# An antibody Fv against a Streptomyces peptidoglycan-binding protein

A tryptophan on a loop of the target is the landmark of this site, with side chains from both antibody chains gathered around it. The target is a peptidoglycan-binding domain-containing protein from Streptomyces, possibly just one domain of it. All structures and outcomes here are computed, and none has been checked by experiment.

Target: MSRGDQGPEVVELQQRLKEKWMYWGDLDGDYDRQVEDAVRQYQWENRIRTDRVGVYGPDTRRKLESETREP

Starting design: VH: EVQLQESGPGLVKPGGSLSLSCAASGFTFSSYEMSWVRQTPERGLEWVAYISKKGSSIYAPSTVKGRFTVSRDNAKNTLYLQMNSLTSEDTAVYYCAAKDDDKPGAFAYWGQGTLVTVSS VL: DIQMTQSPASLSASVGDRVTITCRASENINFYLAWYQQKPGKSPKLLVYNIDSLLEGVPSRFSGSGSGTDFSLTISSLQPEDFATYYCQHAGIGNITFGSGTKLEIK

Co-folded model of the target and the binder:
């Protein structure tokens, strides 16, 4: 998932990033700049370099899901 | 010109409640996350409430959690703070503040502040 | 929760001086450090966001720097209007935290 995506999978991402205190915005299902910045920060702190910066790819997803609860 | 103006009565007895409001103008209010920040000489600046653009997410520190409730009415360009179970520790100047997405983590606009006094 | 330790608590300086105010975080932080100026009876005014980004309209004599746990605000040539209290601020993991402030006074 990346900038411009919409839908329930983005809501789940927003909820998981909110649990990590990386995302404080609305749970509106819009992968906007604020979501992109939160993903970038998460990747930086967790040394995730295999996914594109700011893109919620497989390695970023695996790590975030391992640390957060399913909404 | 961006303006934030706090309003609300300034005096309440311990155990009481008080509502603050903050009127916004000069910008698209619904595009900004909002916060309440209070200040005393002895404790400095302290964040006490934070609300997302549409109001679907709210946050508060443990010092006021359960007693303070932030809300917003985007149709009226107004931010609110409901304060309950007040003690003398809640005496402070209360500011409303706006977060600009282009300035991550920072409050770009502040109101003038309103003094809340909790005293017997 | 991240603690922000700001030093010095007060500083005396003369017009024209170079001054540096520091802020230390209890843990590594990233791009979410800001600096505010506050004059007596006024609300805080944002000067610097994201560690080193100067807000439009803020004089170029102000600069922010730092990384990890150590951050600084520098005024390269102090002017009469710069006598104020300065606060650092971080927004991050579970909290929004302000430093205790540095009062910059005329010598």

Numbering runs sequentially along each chain. Antibody residues are marked heavy or light, and all others belong to the target. The landmark, Trp24, initially touches heavy Trp47, Tyr50 and Tyr59 and light Ile96. Heavy CDR-H2 follows the target loop through Asp26, while the light chain reaches the helix bearing Gln41 and Trp44. Each design is compared with the current lead, at first the starting design.

## The loop and the helix

Heavy S57Q replaces a CDR-H2 serine that hydrogen-bonds to Lys18 and the backbone of Gly25. The design ranks far higher and becomes the current lead. Glutamine still bonds to Lys18 and now rests against Lys18, Gly25 and Leu27, while light Tyr32 gains a hydrogen bond to the Asp37 backbone. The longer side chain probably fills space that serine leaves empty while keeping a polar tip for the lysine.

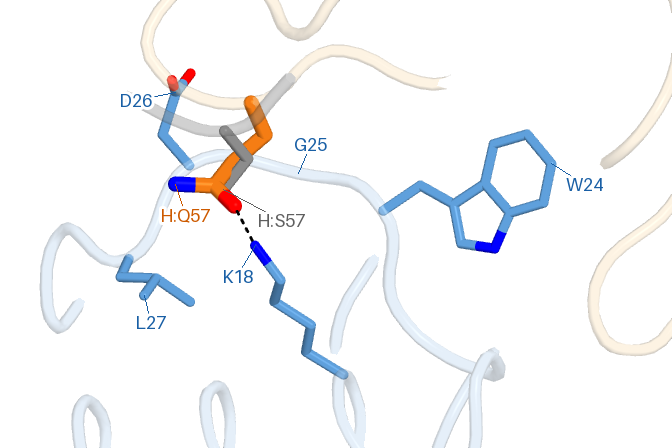
Heavy S57Q beside target Lys18, Gly25 and Leu27, with the old side chain gray, the new one orange and target residues blue. The close-ups each come from a single predicted structure, whose polar contacts are dashed; a bond that most other predictions lack is treated as absent in the text.

Light G92Y adds a ring to CDR-L3 where glycine only grazes Trp21 and Gln41. The substitution is computed to be unfavorable. Tyrosine lies against Gln41, but heavy Tyr59 loses Trp21, suggesting that the added bulk shifts the fit elsewhere.

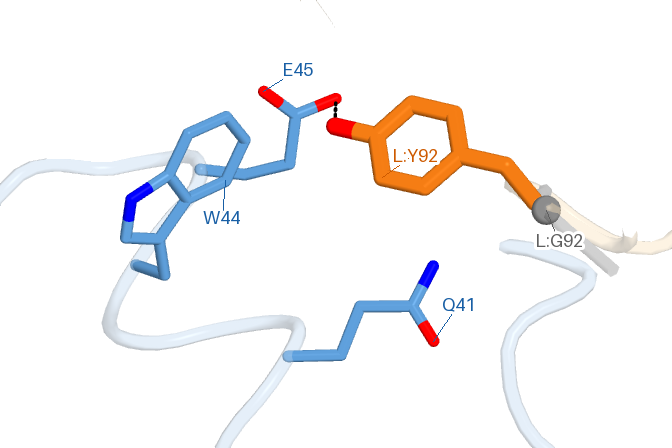
Light G92Y with target Gln41, Trp44 and Glu45.

Heavy S56D and light F31K/I93D introduce charges together. Heavy Ser56 hydrogen-bonds to Asp26, light Phe31 touches Arg40, Gln41 and Trp44, and light Ile93 touches Met22 and Glu45. This design ranks far lower, with no reliable binding pose predicted. Each new charge would face a like charge (Asp26, Arg40 and Glu45, respectively), so repulsion is plausible, though no single substitution can be blamed.

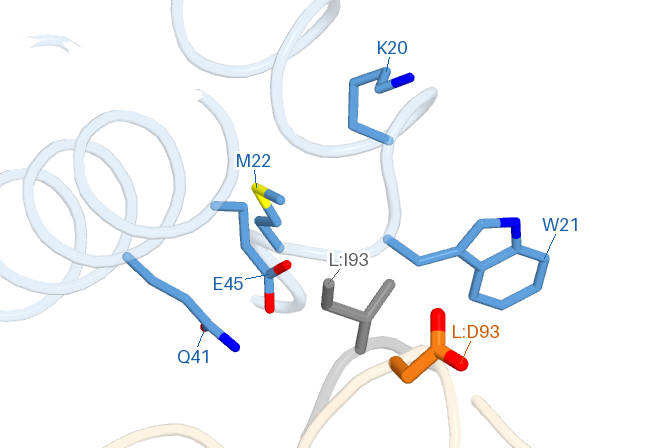
Light I93D, overlaid on the earlier pose, near target Met22 and Glu45.

Heavy S56Y alters only the serine that holds Asp26 through both backbone and side chain. The result is strongly unfavorable, and the complex cannot be modelled with confidence. A small hydroxyl seems to suit this spot, where a ring may neither fit nor reach the same partner.

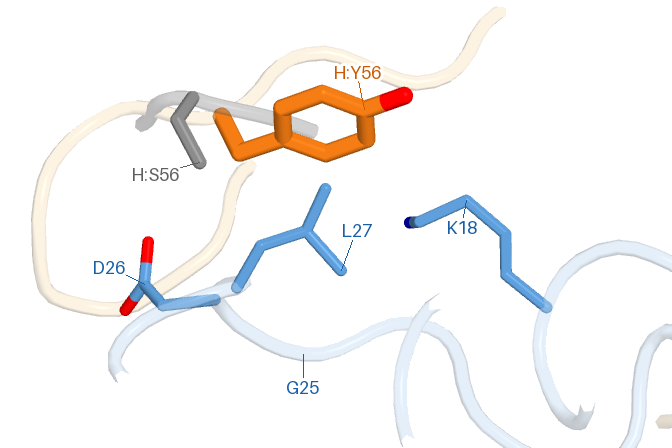
Heavy S56Y with target Gly25, Asp26 and Leu27.

## The aromatic surfaces and their neighbors

Light F31Y adds a hydroxyl to the CDR-L1 ring lying against Arg40, Gln41 and Trp44. The ranking is essentially unchanged, and the lead keeps phenylalanine. Tyrosine makes no consistent target contact, which suggests that this ring's exact packing matters little.

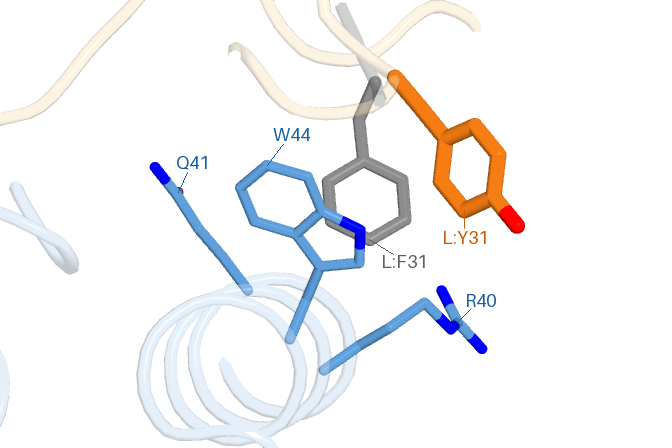
Light F31Y with target Arg40, Gln41 and Trp44.

Next comes heavy Y59M with light Y32F/I93L. Heavy Tyr59 touches Trp21 and Trp24, light Tyr32 bonds to the Asp37 backbone, and light Ile93 meets Met22 and Glu45. The combination ranks lower. Methionine retains both tryptophans, phenylalanine trades the hydrogen bond for packing against Asp37 and Gln41, and leucine merely brushes Gln41. Light Ile96 gains contact with Trp24, but the light chain's losses may outweigh this.

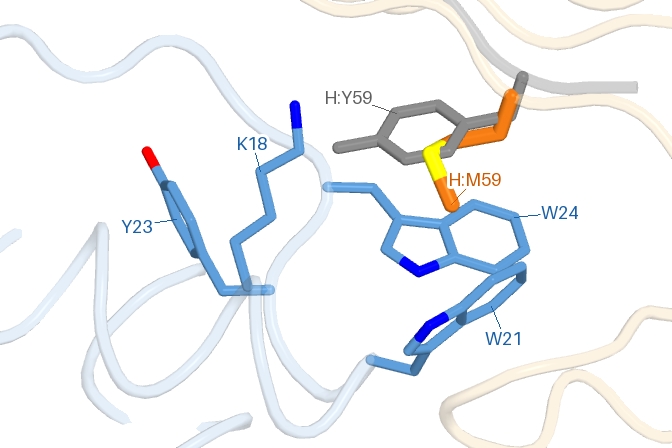
Heavy Y59M with target Trp21 and Trp24.

Heavy E33H/Y59I and light N30Y change the CDR-H1 glutamate bonded to Gln34, the tyrosine spanning Trp21 and Trp24, and the asparagine against Trp44. Together they are computed to be strongly unfavorable. Histidine keeps the Gln34 bond and the new tyrosine keeps Trp44, but isoleucine reaches only Trp24. Light Phe31 also loses Gln41, and light Ile93 loses Met22. Thinner packing could contribute, although the substitutions cannot be separated.

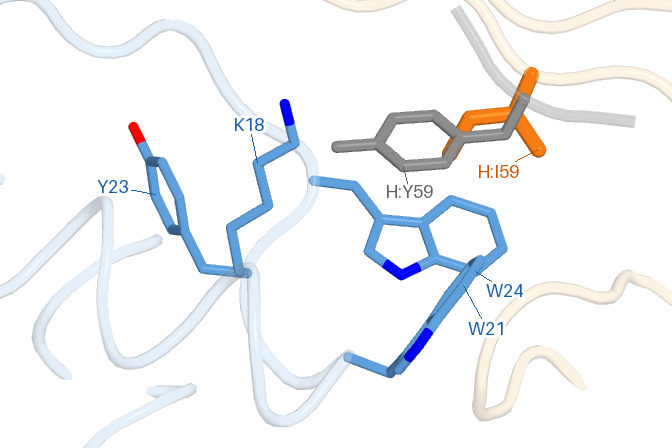
Heavy Y59I with target Trp21 and Trp24.

Heavy S52H replaces a serine that nestles against Gly25 and Asp26 and hydrogen-bonds to the latter. The design ranks far below the lead and yields no dependable pose. So close to the target loop, there is probably little room for anything larger than serine.

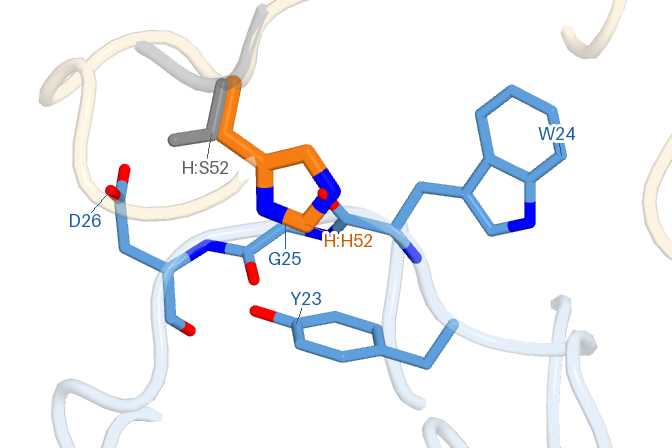
Heavy S52H, overlaid on the earlier pose, beside target Gly25 and Asp26.

## The light chain along the helix

Light I93R puts a positive charge where isoleucine touches Met22 and Glu45. It is computed to be favorable and is carried forward. Arginine lies along Glu45 and forms a salt bridge with it, although the Met22 contact goes and light Phe31 loses Gln41. Charge pairing is the likely gain, consistent with the lower ranking of the combinations carrying aspartate or leucine here.

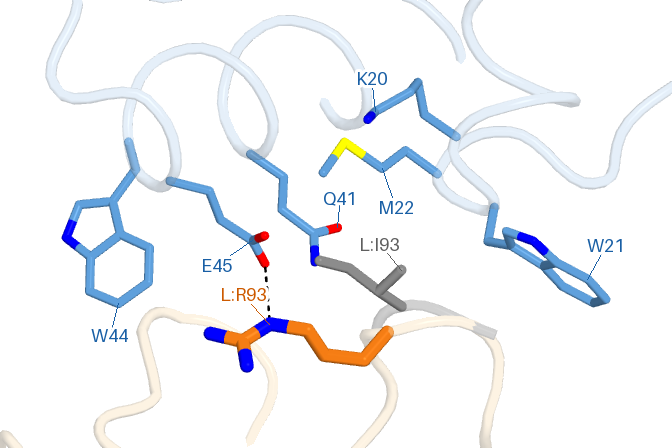
Light I93R with target Met22 and Glu45.

Light F31Y returns on the new lead, where phenylalanine touches Arg40 and Trp44. The design ranks about level and is not adopted. Tyrosine retains only Arg40, while heavy Gln57 picks up contact with Gly25. The hydroxyl appears to be tolerated without adding anything.

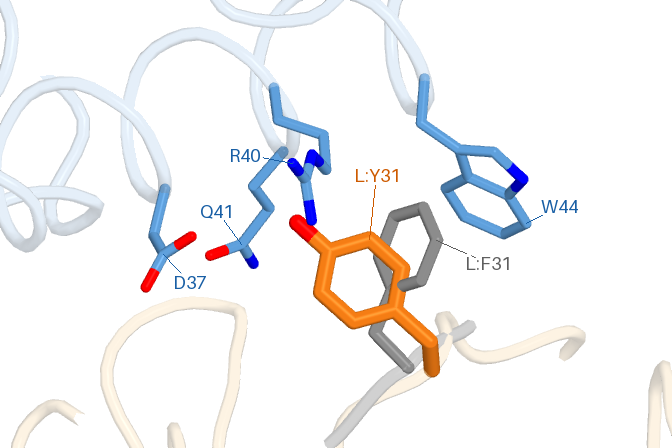
Light F31Y with target Arg40 and Trp44.

## Around Trp24 and Gln34

Heavy E33D/S52N and light I96V alter the glutamate bonded to Gln34, the serine bonded to Asp26, and an isoleucine here only skimming Trp24. The set is computed to be strongly unfavorable, leaving the pose uncertain. Enlarging heavy Ser52 is a reasonable suspect given the histidine result, but this design does not isolate it.

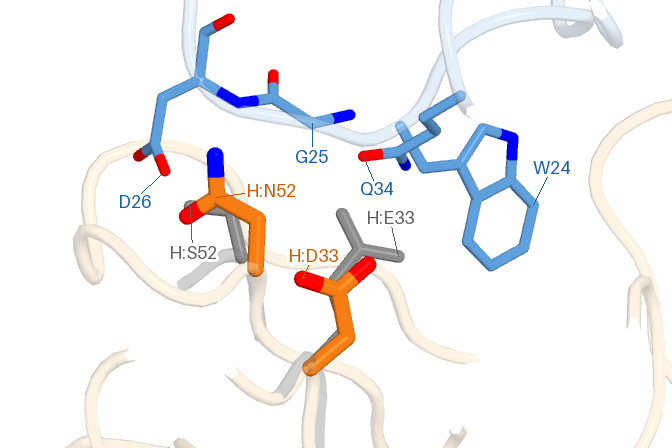
Heavy S52N and E33D, overlaid on the earlier pose, with target Gly25, Asp26 and Gln34.

Light G94R gives a long side chain to a CDR-L3 position in marginal contact with Trp21 and Trp24. The ranking hardly moves, so glycine stays. The new arginine and light Arg93 both meet Trp21, light Arg93 gains a backbone hydrogen bond with Trp24, and light Ile96 settles against that tryptophan. The contacts do not explain why these additions bring no benefit.

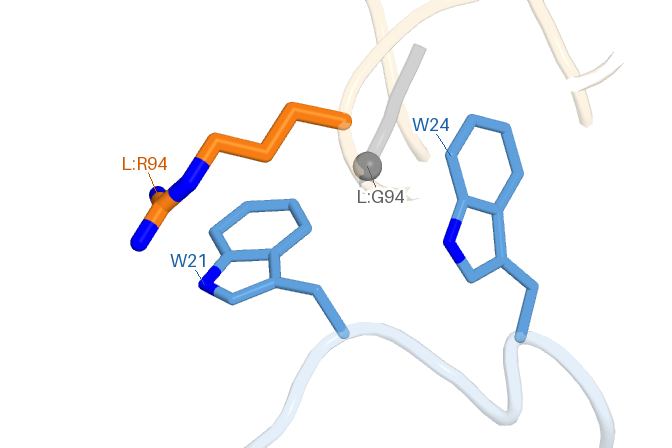
Light G94R with target Trp21 and Trp24.

Heavy E33D joins light I29Y/G92Y. Heavy Glu33 bonds to Gln34, while light Ile29 and Gly92 make only glancing contact with Trp44 and Gln41, respectively. The design ranks higher, and all three substitutions enter the lead. Aspartate keeps the Gln34 bond, light Tyr92 hydrogen-bonds to Glu45, and light Tyr29 just reaches Glu45. Heavy Lys53 gains a bond to Gln34 and light Phe31 regains Gln41, while light Tyr32 loses its Asp37 bond.

The new polar contacts may explain the gain, but no substitution can take sole credit. Light G92Y was unfavorable alone on an earlier lead, where it lay against Gln41, so its value seems to depend on its neighbors.

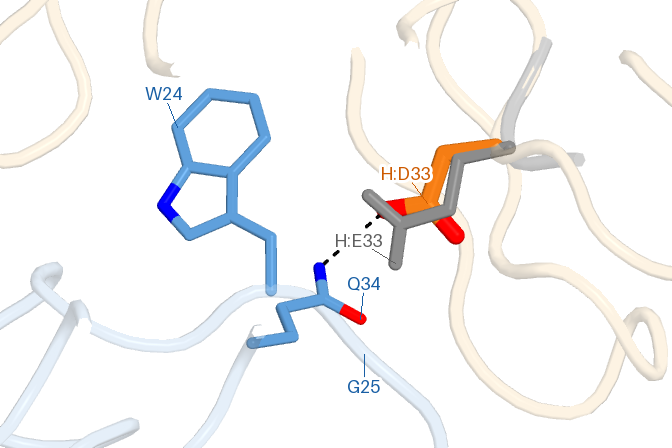
Heavy E33D with target Trp24, Gly25 and Gln34.

## CDR-H2 along the target loop

Heavy Y50L/S52I/K53N replaces the ring against Trp24, the serine against Gly25 and Asp26, and the lysine that bonds to Gln34 and, through backbone, to Asp26. It ranks far lower, and no trustworthy pose emerges. Lost aromatic packing, crowding at heavy position 52 and a shorter reach toward Gln34 could each contribute.

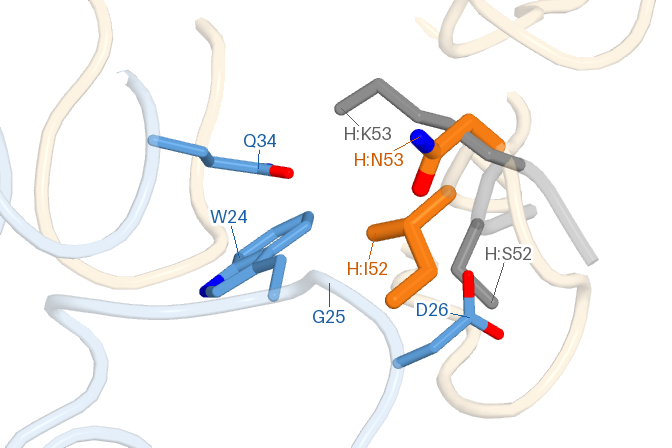
Heavy S52I/K53N, overlaid on the earlier pose, with target Gly25, Asp26 and Gln34.

Heavy Q57S restores serine where glutamine bonds to Lys18 and lies against Lys18, Gly25 and Leu27. The reversal is computed to be strongly unfavorable. Serine bonds only to the Gly25 backbone. Heavy Tyr59 gains bonds to the backbones of Lys18 and Tyr23, but the salt bridges from heavy Lys54 to Asp28 and heavy Asp102 to Arg33 disappear. Glutamine thus seems to help seat the heavy chain beyond its own contacts.

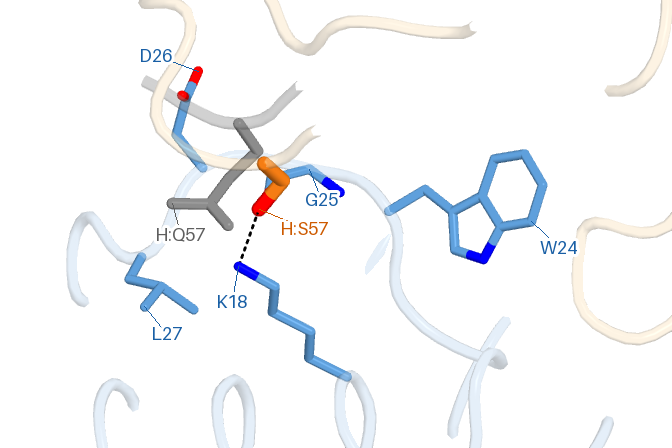
Heavy Q57S with target Lys18, Gly25 and Leu27.

## The whole interface

The best design carries heavy E33D/S57Q and light I29Y/G92Y/I93R. It ranks far above the start, and its interface is predicted with confidence.

Final design: VH: EVQLQESGPGLVKPGGSLSLSCAASGFTFSSYDMSWVRQTPERGLEWVAYISKKGSQIYAPSTVKGRFTVSRDNAKNTLYLQMNSLTSEDTAVYYCAAKDDDKPGAFAYWGQGTLVTVSS VL: DIQMTQSPASLSASVGDRVTITCRASENYNFYLAWYQQKPGKSPKLLVYNIDSLLEGVPSRFSGSGSGTDFSLTISSLQPEDFATYYCQHAYRGNITFGSGTKLEIK

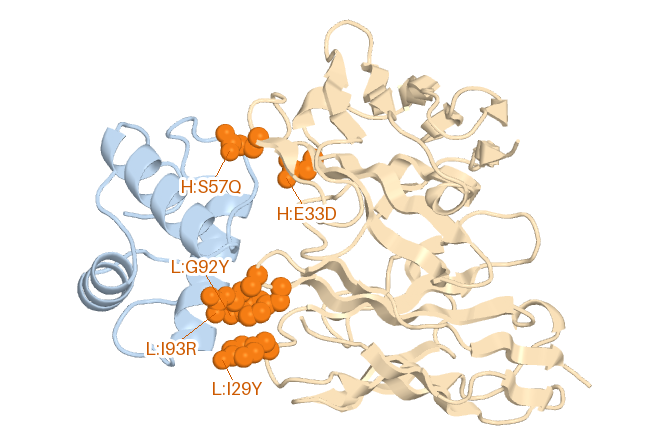
The final complex, with the target pale blue, the binder pale orange and side chains that differ from the start as orange spheres.

The predictions favor a CDR-H2 fitted closely to the target loop: small serines at heavy 52 and 56 for Asp26, and glutamine at heavy 57 for Lys18, Gly25 and Leu27. Trp24 stays covered by heavy Trp47, Tyr50 and Tyr59 and light Ile96, although their individual contributions are unresolved.

Around this core, the favored design pairs heavy Lys54 with Asp28, heavy Asp102 with Arg33, and heavy Asp33 and Lys53 with Gln34. Glu45 prefers a positive partner at light 93 and, in this setting, accepts a hydrogen bond from light Tyr92. Light 31 tolerates phenylalanine or tyrosine, and arginine at light 94 adds nothing clear.

The predictions argue against bulk at heavy 52 or 56 and against shortening heavy 57 to serine. Less directly, they also discourage acidic side chains facing Asp26 or Glu45.